User: How does a small helical binder grip a site made mostly of loops, where exposed backbone and a few hydrophobic side chains lie among charged ones? The target is a TonB C-terminal domain-containing protein from a Verrucomicrobiota bacterium.

Target sequence: MAPEFHEEKPPPPKNAAKPAGPIKAPQAGVPGTMSITGAKAVAIYAPKPEYPYEAKSRHVTGSGVAVLSVDTASGTVTDATMAQSIGSPILDNATTSTFRRWRFQAGKVAPKVKVPITYTLTGASY

Starting 64-residue minibinder: QARLSDLSKRQLRLFLEMHRAFDKEGPEKAIANMSPEMRKLFEKNRALFEHSNGQEVREELARQ

Predicted structure:
């Protein structure tokens, strides 16, 4: 439930990974976690990570999942970690260092933001 | 505008200046210090700017 009456795009459910029994009721994941789509809607500044030269020259690609911890009162990111590594320390570090600079509207962001991220040869996408 | 390719070269250069300012002094000070032209561009293209980065903007400038 968004705190506003905004049209919130539903996060893609993890239907394949979820037991079918408790639909819509259980908070099986991390309560107070916002999807990247919801987070973008309340961002003040959320730049994409740049694709580092060392990784780009070596054609290093991959996918992972970042989780941001947010002080909801200020909208500042207090921590960023990789819940699933991209498979490259260079890309993991570029991702988390950039995400620590993100800023959200105070009071409108959840305390956690989950960001599935993919690097291709054209850069980061999510 | 939905894409950086929809912006003029001048607008892309302003995006680079905005990214430098946001990165150096943070969003609050950078927004407060915007020129009227930069503010108009930012307000019209907030989402595009806020989710891009300087690398993307430099690459688009090189393409144009």

Expert: It has to compete with water for the polar groups while covering the nonpolar ones. The starting binder follows the target's Ile44 to Tyr51 stretch and reaches its Lys40, Lys56, Arg101 and Arg103. All structures and outcomes here are computed, not measured.

User: Is mutating the binder with Glu28Phe and Asn53Tyr likely to strengthen binding?

Expert: No, it probably weakens it greatly. Glu28 in helix 2 forms a salt bridge with target Arg103, and loop residue Asn53 hydrogen-bonds to the backbone of target Lys48 and Pro49. Aromatic rings are poor stand-ins for either, but the variant cannot be placed reliably, so the cause is uncertain.

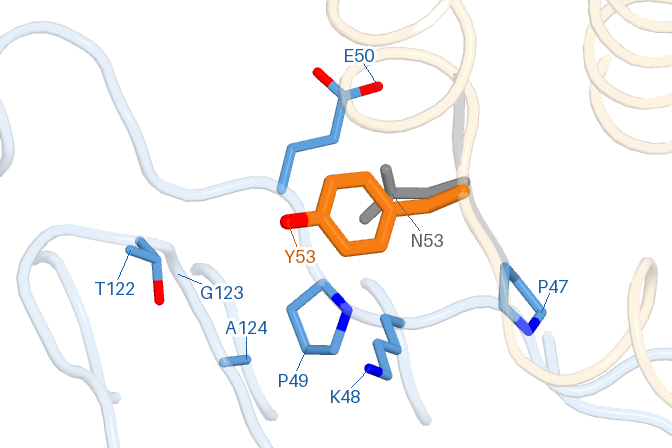
Asn53Tyr overlaid on the earlier pose near target Lys48, Pro49 and Glu50, with the old side chain gray, the new orange and the target blue. The close-ups each come from a single predicted structure, whose polar contacts are dashed; the text follows the consensus of the predictions, so the two can differ.

User: Label the Pro27Tyr, Glu59Lys variant as a predicted gain, loss or neutral.

Expert: A large loss, with no dependable binding pose. Pro27 in helix 2 rests against target Ile44 and Arg103, and Glu59 in helix 4 pairs with target Lys56. Added bulk or charge repulsion could be responsible.

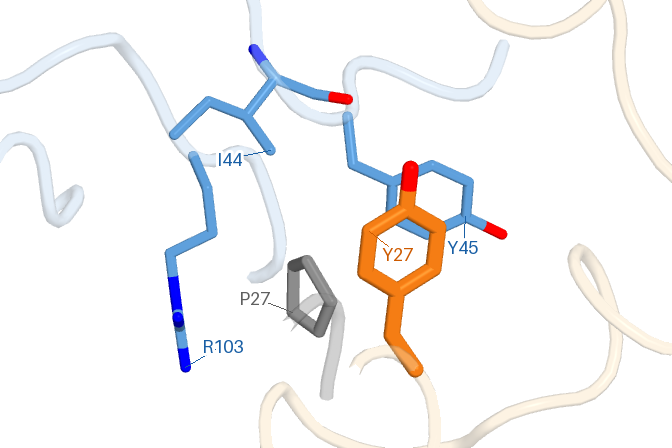
Pro27Tyr overlaid on the earlier pose beside target Ile44, Tyr45 and Arg103.

User: What's the predicted binding outcome of Val57Ile?

Expert: An improvement, so this becomes the working design. Neither side chain at this helix 4 position keeps contact with the target, but binder His51 gains a backbone hydrogen bond with target Lys48. The extra carbon may act indirectly, through the binder's own packing.

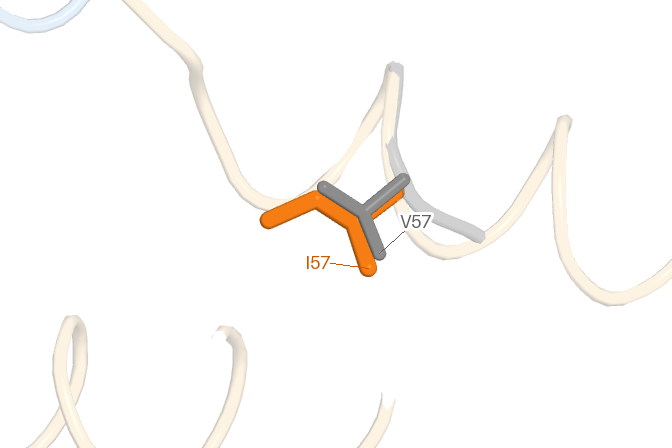
Val57Ile, with no target residue near enough to draw.

User: How does Glu28Gln with Arg58His compare with the working design in predicted affinity?

Expert: It falls far short. Two salt bridges disappear: binder Glu28 to target Arg103, and binder Arg58, in helix 4, to target Glu50. The largely neutral replacements make no lasting contact, though their separate costs are unknown.

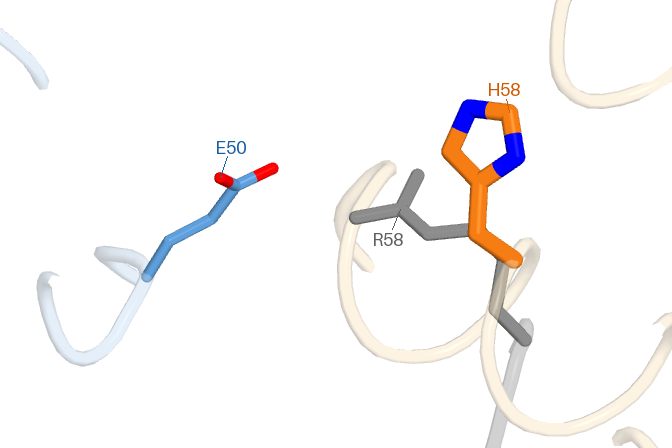
Arg58His beside target Glu50.

User: Could Pro27Val give the binder a tighter hold?

Expert: No, the modelled hold is much looser. Valine loses proline's contacts with target Ile44 and Arg103, and the binder shifts, giving up His51's backbone bond and Gln55's packing against target Tyr51. Being small and nonpolar appears insufficient here.

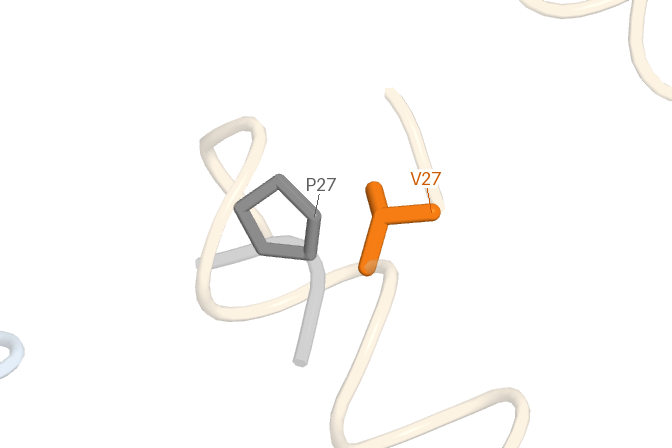
Pro27Val, with the old binder overlaid on the new pose and no target residue near enough to draw.

User: Is His19Asn with Glu28Thr likely to strengthen binding?

Expert: No, it probably weakens it sharply. His19 in helix 1 both hydrogen-bonds to target Tyr45 and lies against it, whereas the smaller asparagine only grazes it. Thr28 loses the bridge to target Arg103, and backbone bonds from binder His51 and Ser52 to target Lys48 also go.

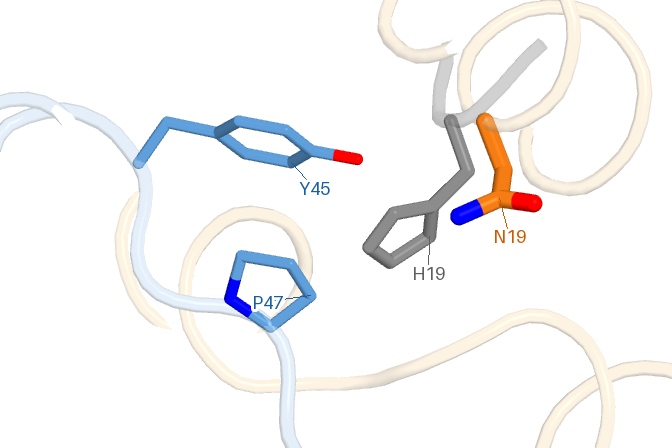
His19Asn near target Tyr45 and Pro47.

User: Is Pro27Thr a predicted gain, loss or neutral?

Expert: A large loss. Threonine still meets target Arg103 but trades Ile44 for Tyr45, and binder His51 loses its backbone bond. Proline's rigid ring may position this part of the binder in a way threonine cannot.

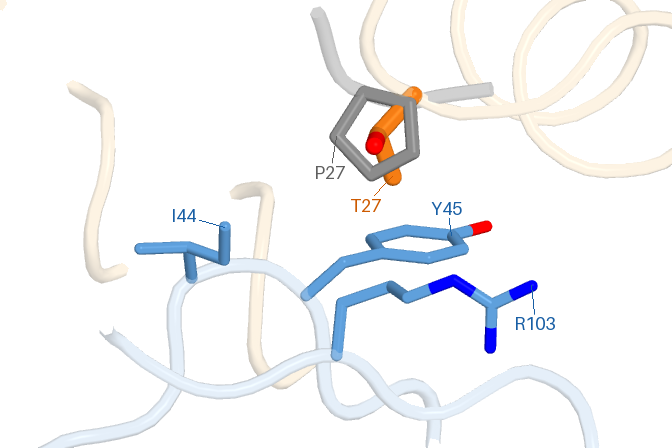
Pro27Thr beside target Ile44, Tyr45 and Arg103.

User: What's the expected outcome of Phe49Arg?

Expert: A large reduction. Phe49 in helix 3 leans on target Tyr45, while arginine merely brushes target Ile44 and Ala46. Binder Glu50 also loses its contact with Ile44 and its backbone bond to Ala46, and His51 its bond to Lys48. The aromatic ring plausibly helps seat this whole segment.

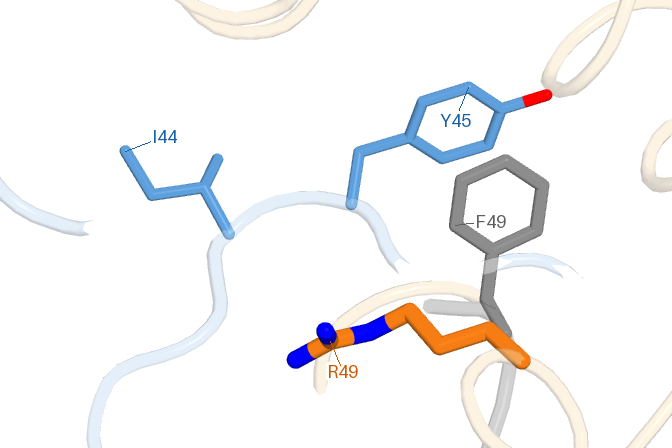
Phe49Arg near target Ile44 and Tyr45.

User: How does Phe22Val with Gln55Lys compare with the working design?

Expert: Its predicted affinity falls far below, and its placement is unreliable. Phe22 in helix 1 contacts target Tyr45. Gln55 in helix 4 nestles against target Glu50 and Tyr51 and hydrogen-bonds to both. Losing either the ring or the amide could matter.

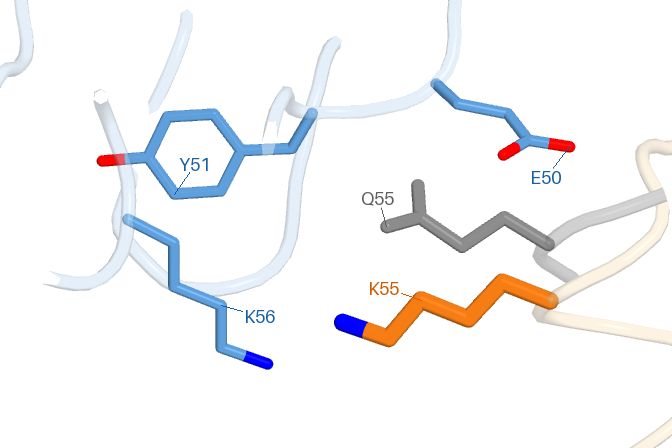
Gln55Lys near target Glu50, Tyr51 and Lys56.

User: Could Glu28Ala with Glu56Asp tighten the hold?

Expert: No, a looser hold is predicted. Alanine gives up the bridge to target Arg103. In helix 4, Asp56 keeps the salt bridge with target Lys48 but lacks the longer glutamate's packing against it. The drop is milder than in the other Glu28 variants, so their accompanying mutations may have added harm.

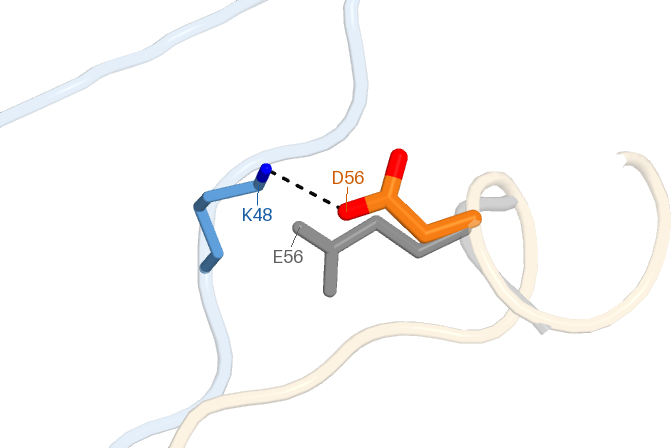
Glu56Asp beside target Lys48.

User: Is Gln55Arg likely to strengthen binding?

Expert: No, it probably weakens it severely, and no trustworthy pose emerges. A positive charge near target Glu50 looks attractive, but glutamine's compact amide, which bonds to the backbone of target Tyr51, seems to fit better.

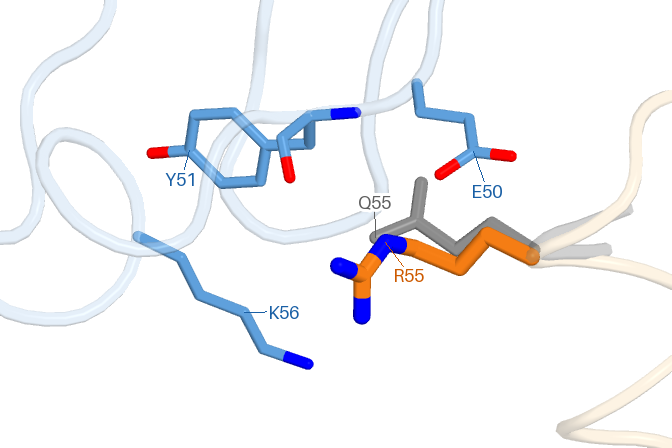
Gln55Arg near target Glu50, Tyr51 and Lys56.

User: How would you label Arg46Lys with Gly54Met: gain, loss or neutral?

Expert: A predicted gain, and both mutations join the working design. Position 46 in helix 3 stays clear of the target, and position 54 in helix 4 only skims target Glu50 before and after, so contacts don't explain it. Methionine favors a helix more than glycine does, but neither mutation can be credited alone.

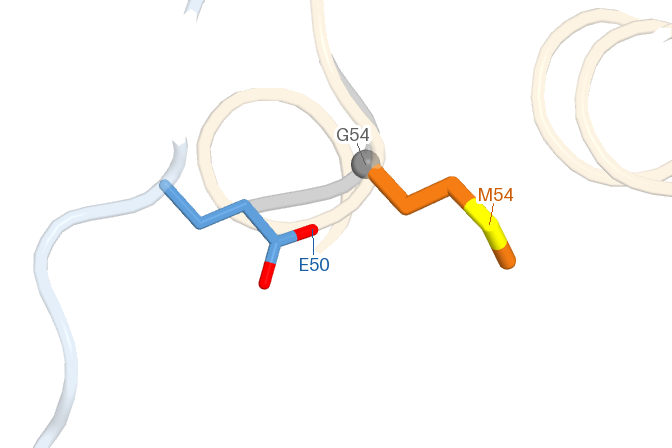
Gly54Met near target Glu50.

User: What's the predicted outcome of Glu50Ile in the binder?

Expert: An improvement, which the working design keeps. This helix 3 position retains its backbone bond to target Ala46 and its contacts with Ile44 and Tyr45, and now also reaches Ala43. A hydrocarbon side chain probably suits that nonpolar patch better than a carboxylate.

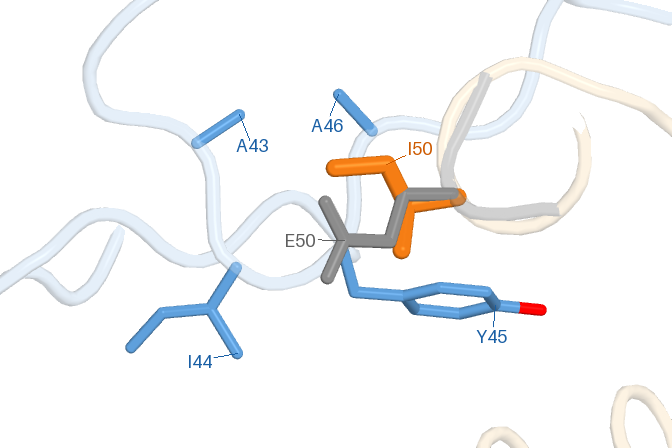
Binder Glu50Ile against target Ala43, Ile44, Tyr45 and Ala46.

User: How does Gln55Phe with Glu59Trp compare in predicted affinity?

Expert: It falls far short of the working design. Phe55 still touches target Glu50 but loses both hydrogen bonds and the contact with target Tyr51. Trp59 forfeits the salt bridge to target Lys56. Aromatic bulk apparently cannot replace these polar interactions.

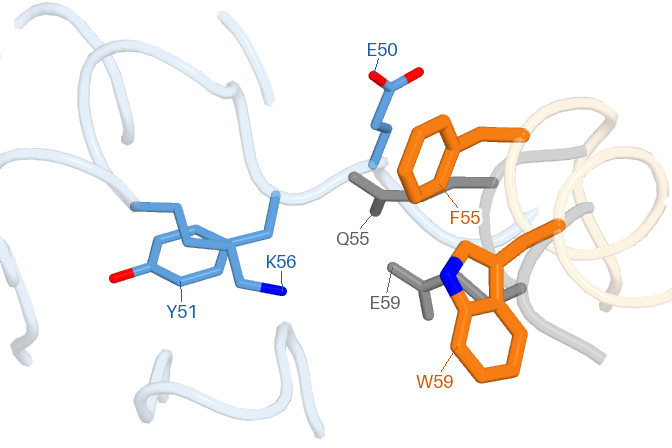
Gln55Phe and Glu59Trp near target Glu50, Tyr51 and Lys56.

User: Could Pro27Asn give a tighter hold?

Expert: No, a much looser one is expected. Asparagine leaves target Ile44 and Arg103, and the binder moves. Its Glu28 salt bridge, Ile50 contact with Ala43 and His51 backbone bond all go, again suggesting that proline helps set the binder's position.

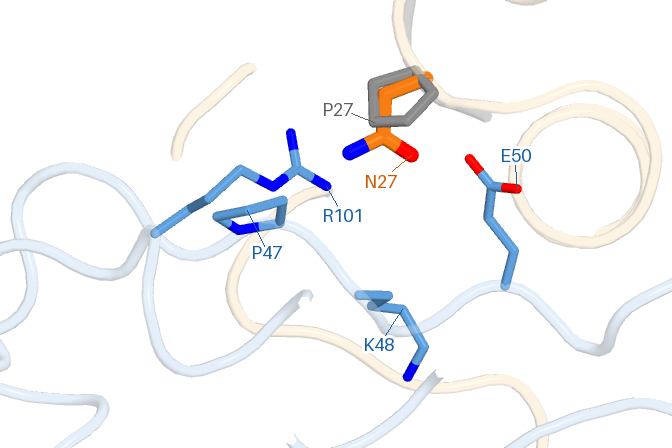
Pro27Asn, with the old binder overlaid on the new pose, near target Pro47, Lys48, Glu50 and Arg101.

User: Is Ile50Ala with His51Glu likely to strengthen binding?

Expert: No, it is probably neutral, so the working design stays. Alanine loses isoleucine's packing but keeps the backbone bond to target Ala46. Glu51, like histidine, touches target Lys40 and bonds to the backbone of Lys48, while binder Asp23 gains packing against target Tyr45. Those backbone bonds may matter most, or the two mutations may offset each other.

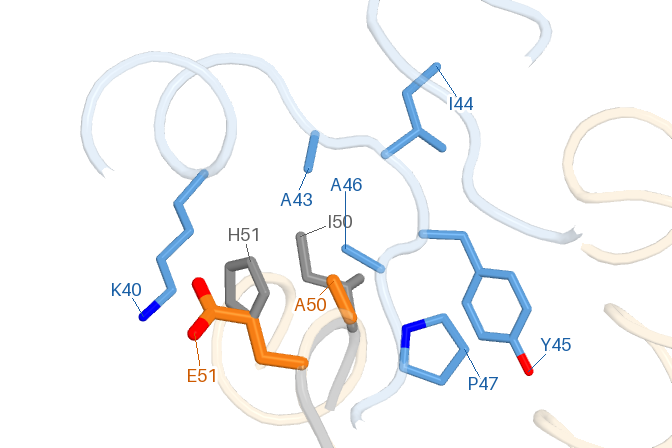
Ile50Ala and His51Glu near target Lys40 and Ala43 to Pro47.

User: Is Ile50Asp a predicted gain, loss or neutral?

Expert: A large loss. Aspartate makes only glancing contact along target Ala43 to Lys48, and the backbone bonds from binder positions 50 and 51 vanish. Binder Ser52 regains its bond to Lys48 and Pro27 meets Tyr45, without making up the difference. A short acid probably fits this patch poorly, with its charge so near the backbone.

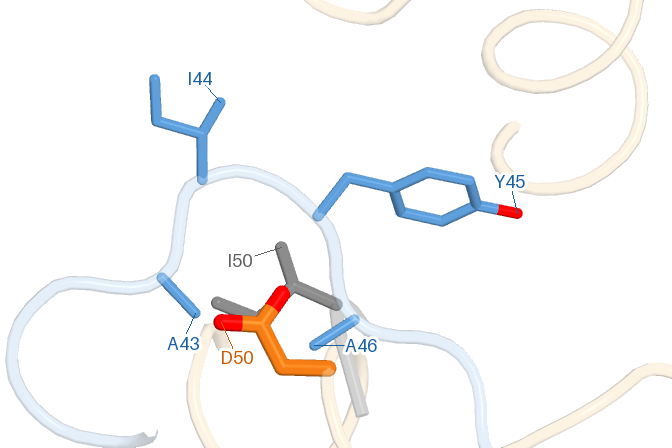
Ile50Asp near target Ala43, Ile44, Tyr45 and Ala46.

User: What's the expected outcome of Glu17Gln with Phe49Pro?

Expert: A reduction. Position 17 in helix 1 has no lasting target contact either way. Pro49 hardly reaches target Tyr45, though binder Pro27 now touches it. Losing the aromatic ring is the likelier cause, but the pairing leaves that open.

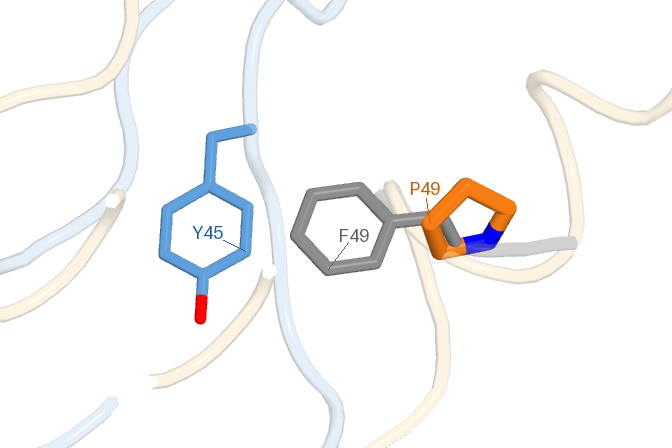
Phe49Pro beside target Tyr45.

User: Which design is best overall, and what does this target want?

Expert: The best combines Val57Ile, Arg46Lys, Gly54Met and Glu50Ile. It has a confidently modelled interface and is predicted to bind far better than the start.

Final sequence: QARLSDLSKRQLRLFLEMHRAFDKEGPEKAIANMSPEMRKLFEKNKALFIHSNMQEIREELARQ

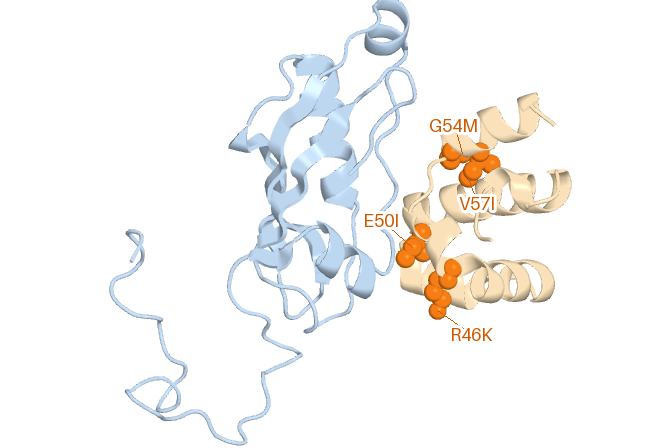
The final complex, with the target pale blue, the binder pale orange and the mutated side chains as orange spheres.

The predictions favor surrounding target Tyr45 with the binder's Phe22 and Phe49 rings and hydrogen bonds from His19 and Asp23. They favor proline at binder position 27, and a nonpolar residue at 50, preferably isoleucine, against target Ala43 to Tyr45. Binder positions 50 and 51 pair with the target backbone, and the amides of Asn53 and Gln55 continue that bonding.

Binder acids at 23, 28, 56 and 59 meet target Arg101, Arg103, Lys48 and Lys56 respectively, though none of these bridges is tested alone. Changes with little direct contact, such as isoleucine at 57, can also help. The predictions argue against replacing Pro27, removing the ring at 49, putting aspartate at 50, or swapping Gln55 for a bulky or positively charged side chain.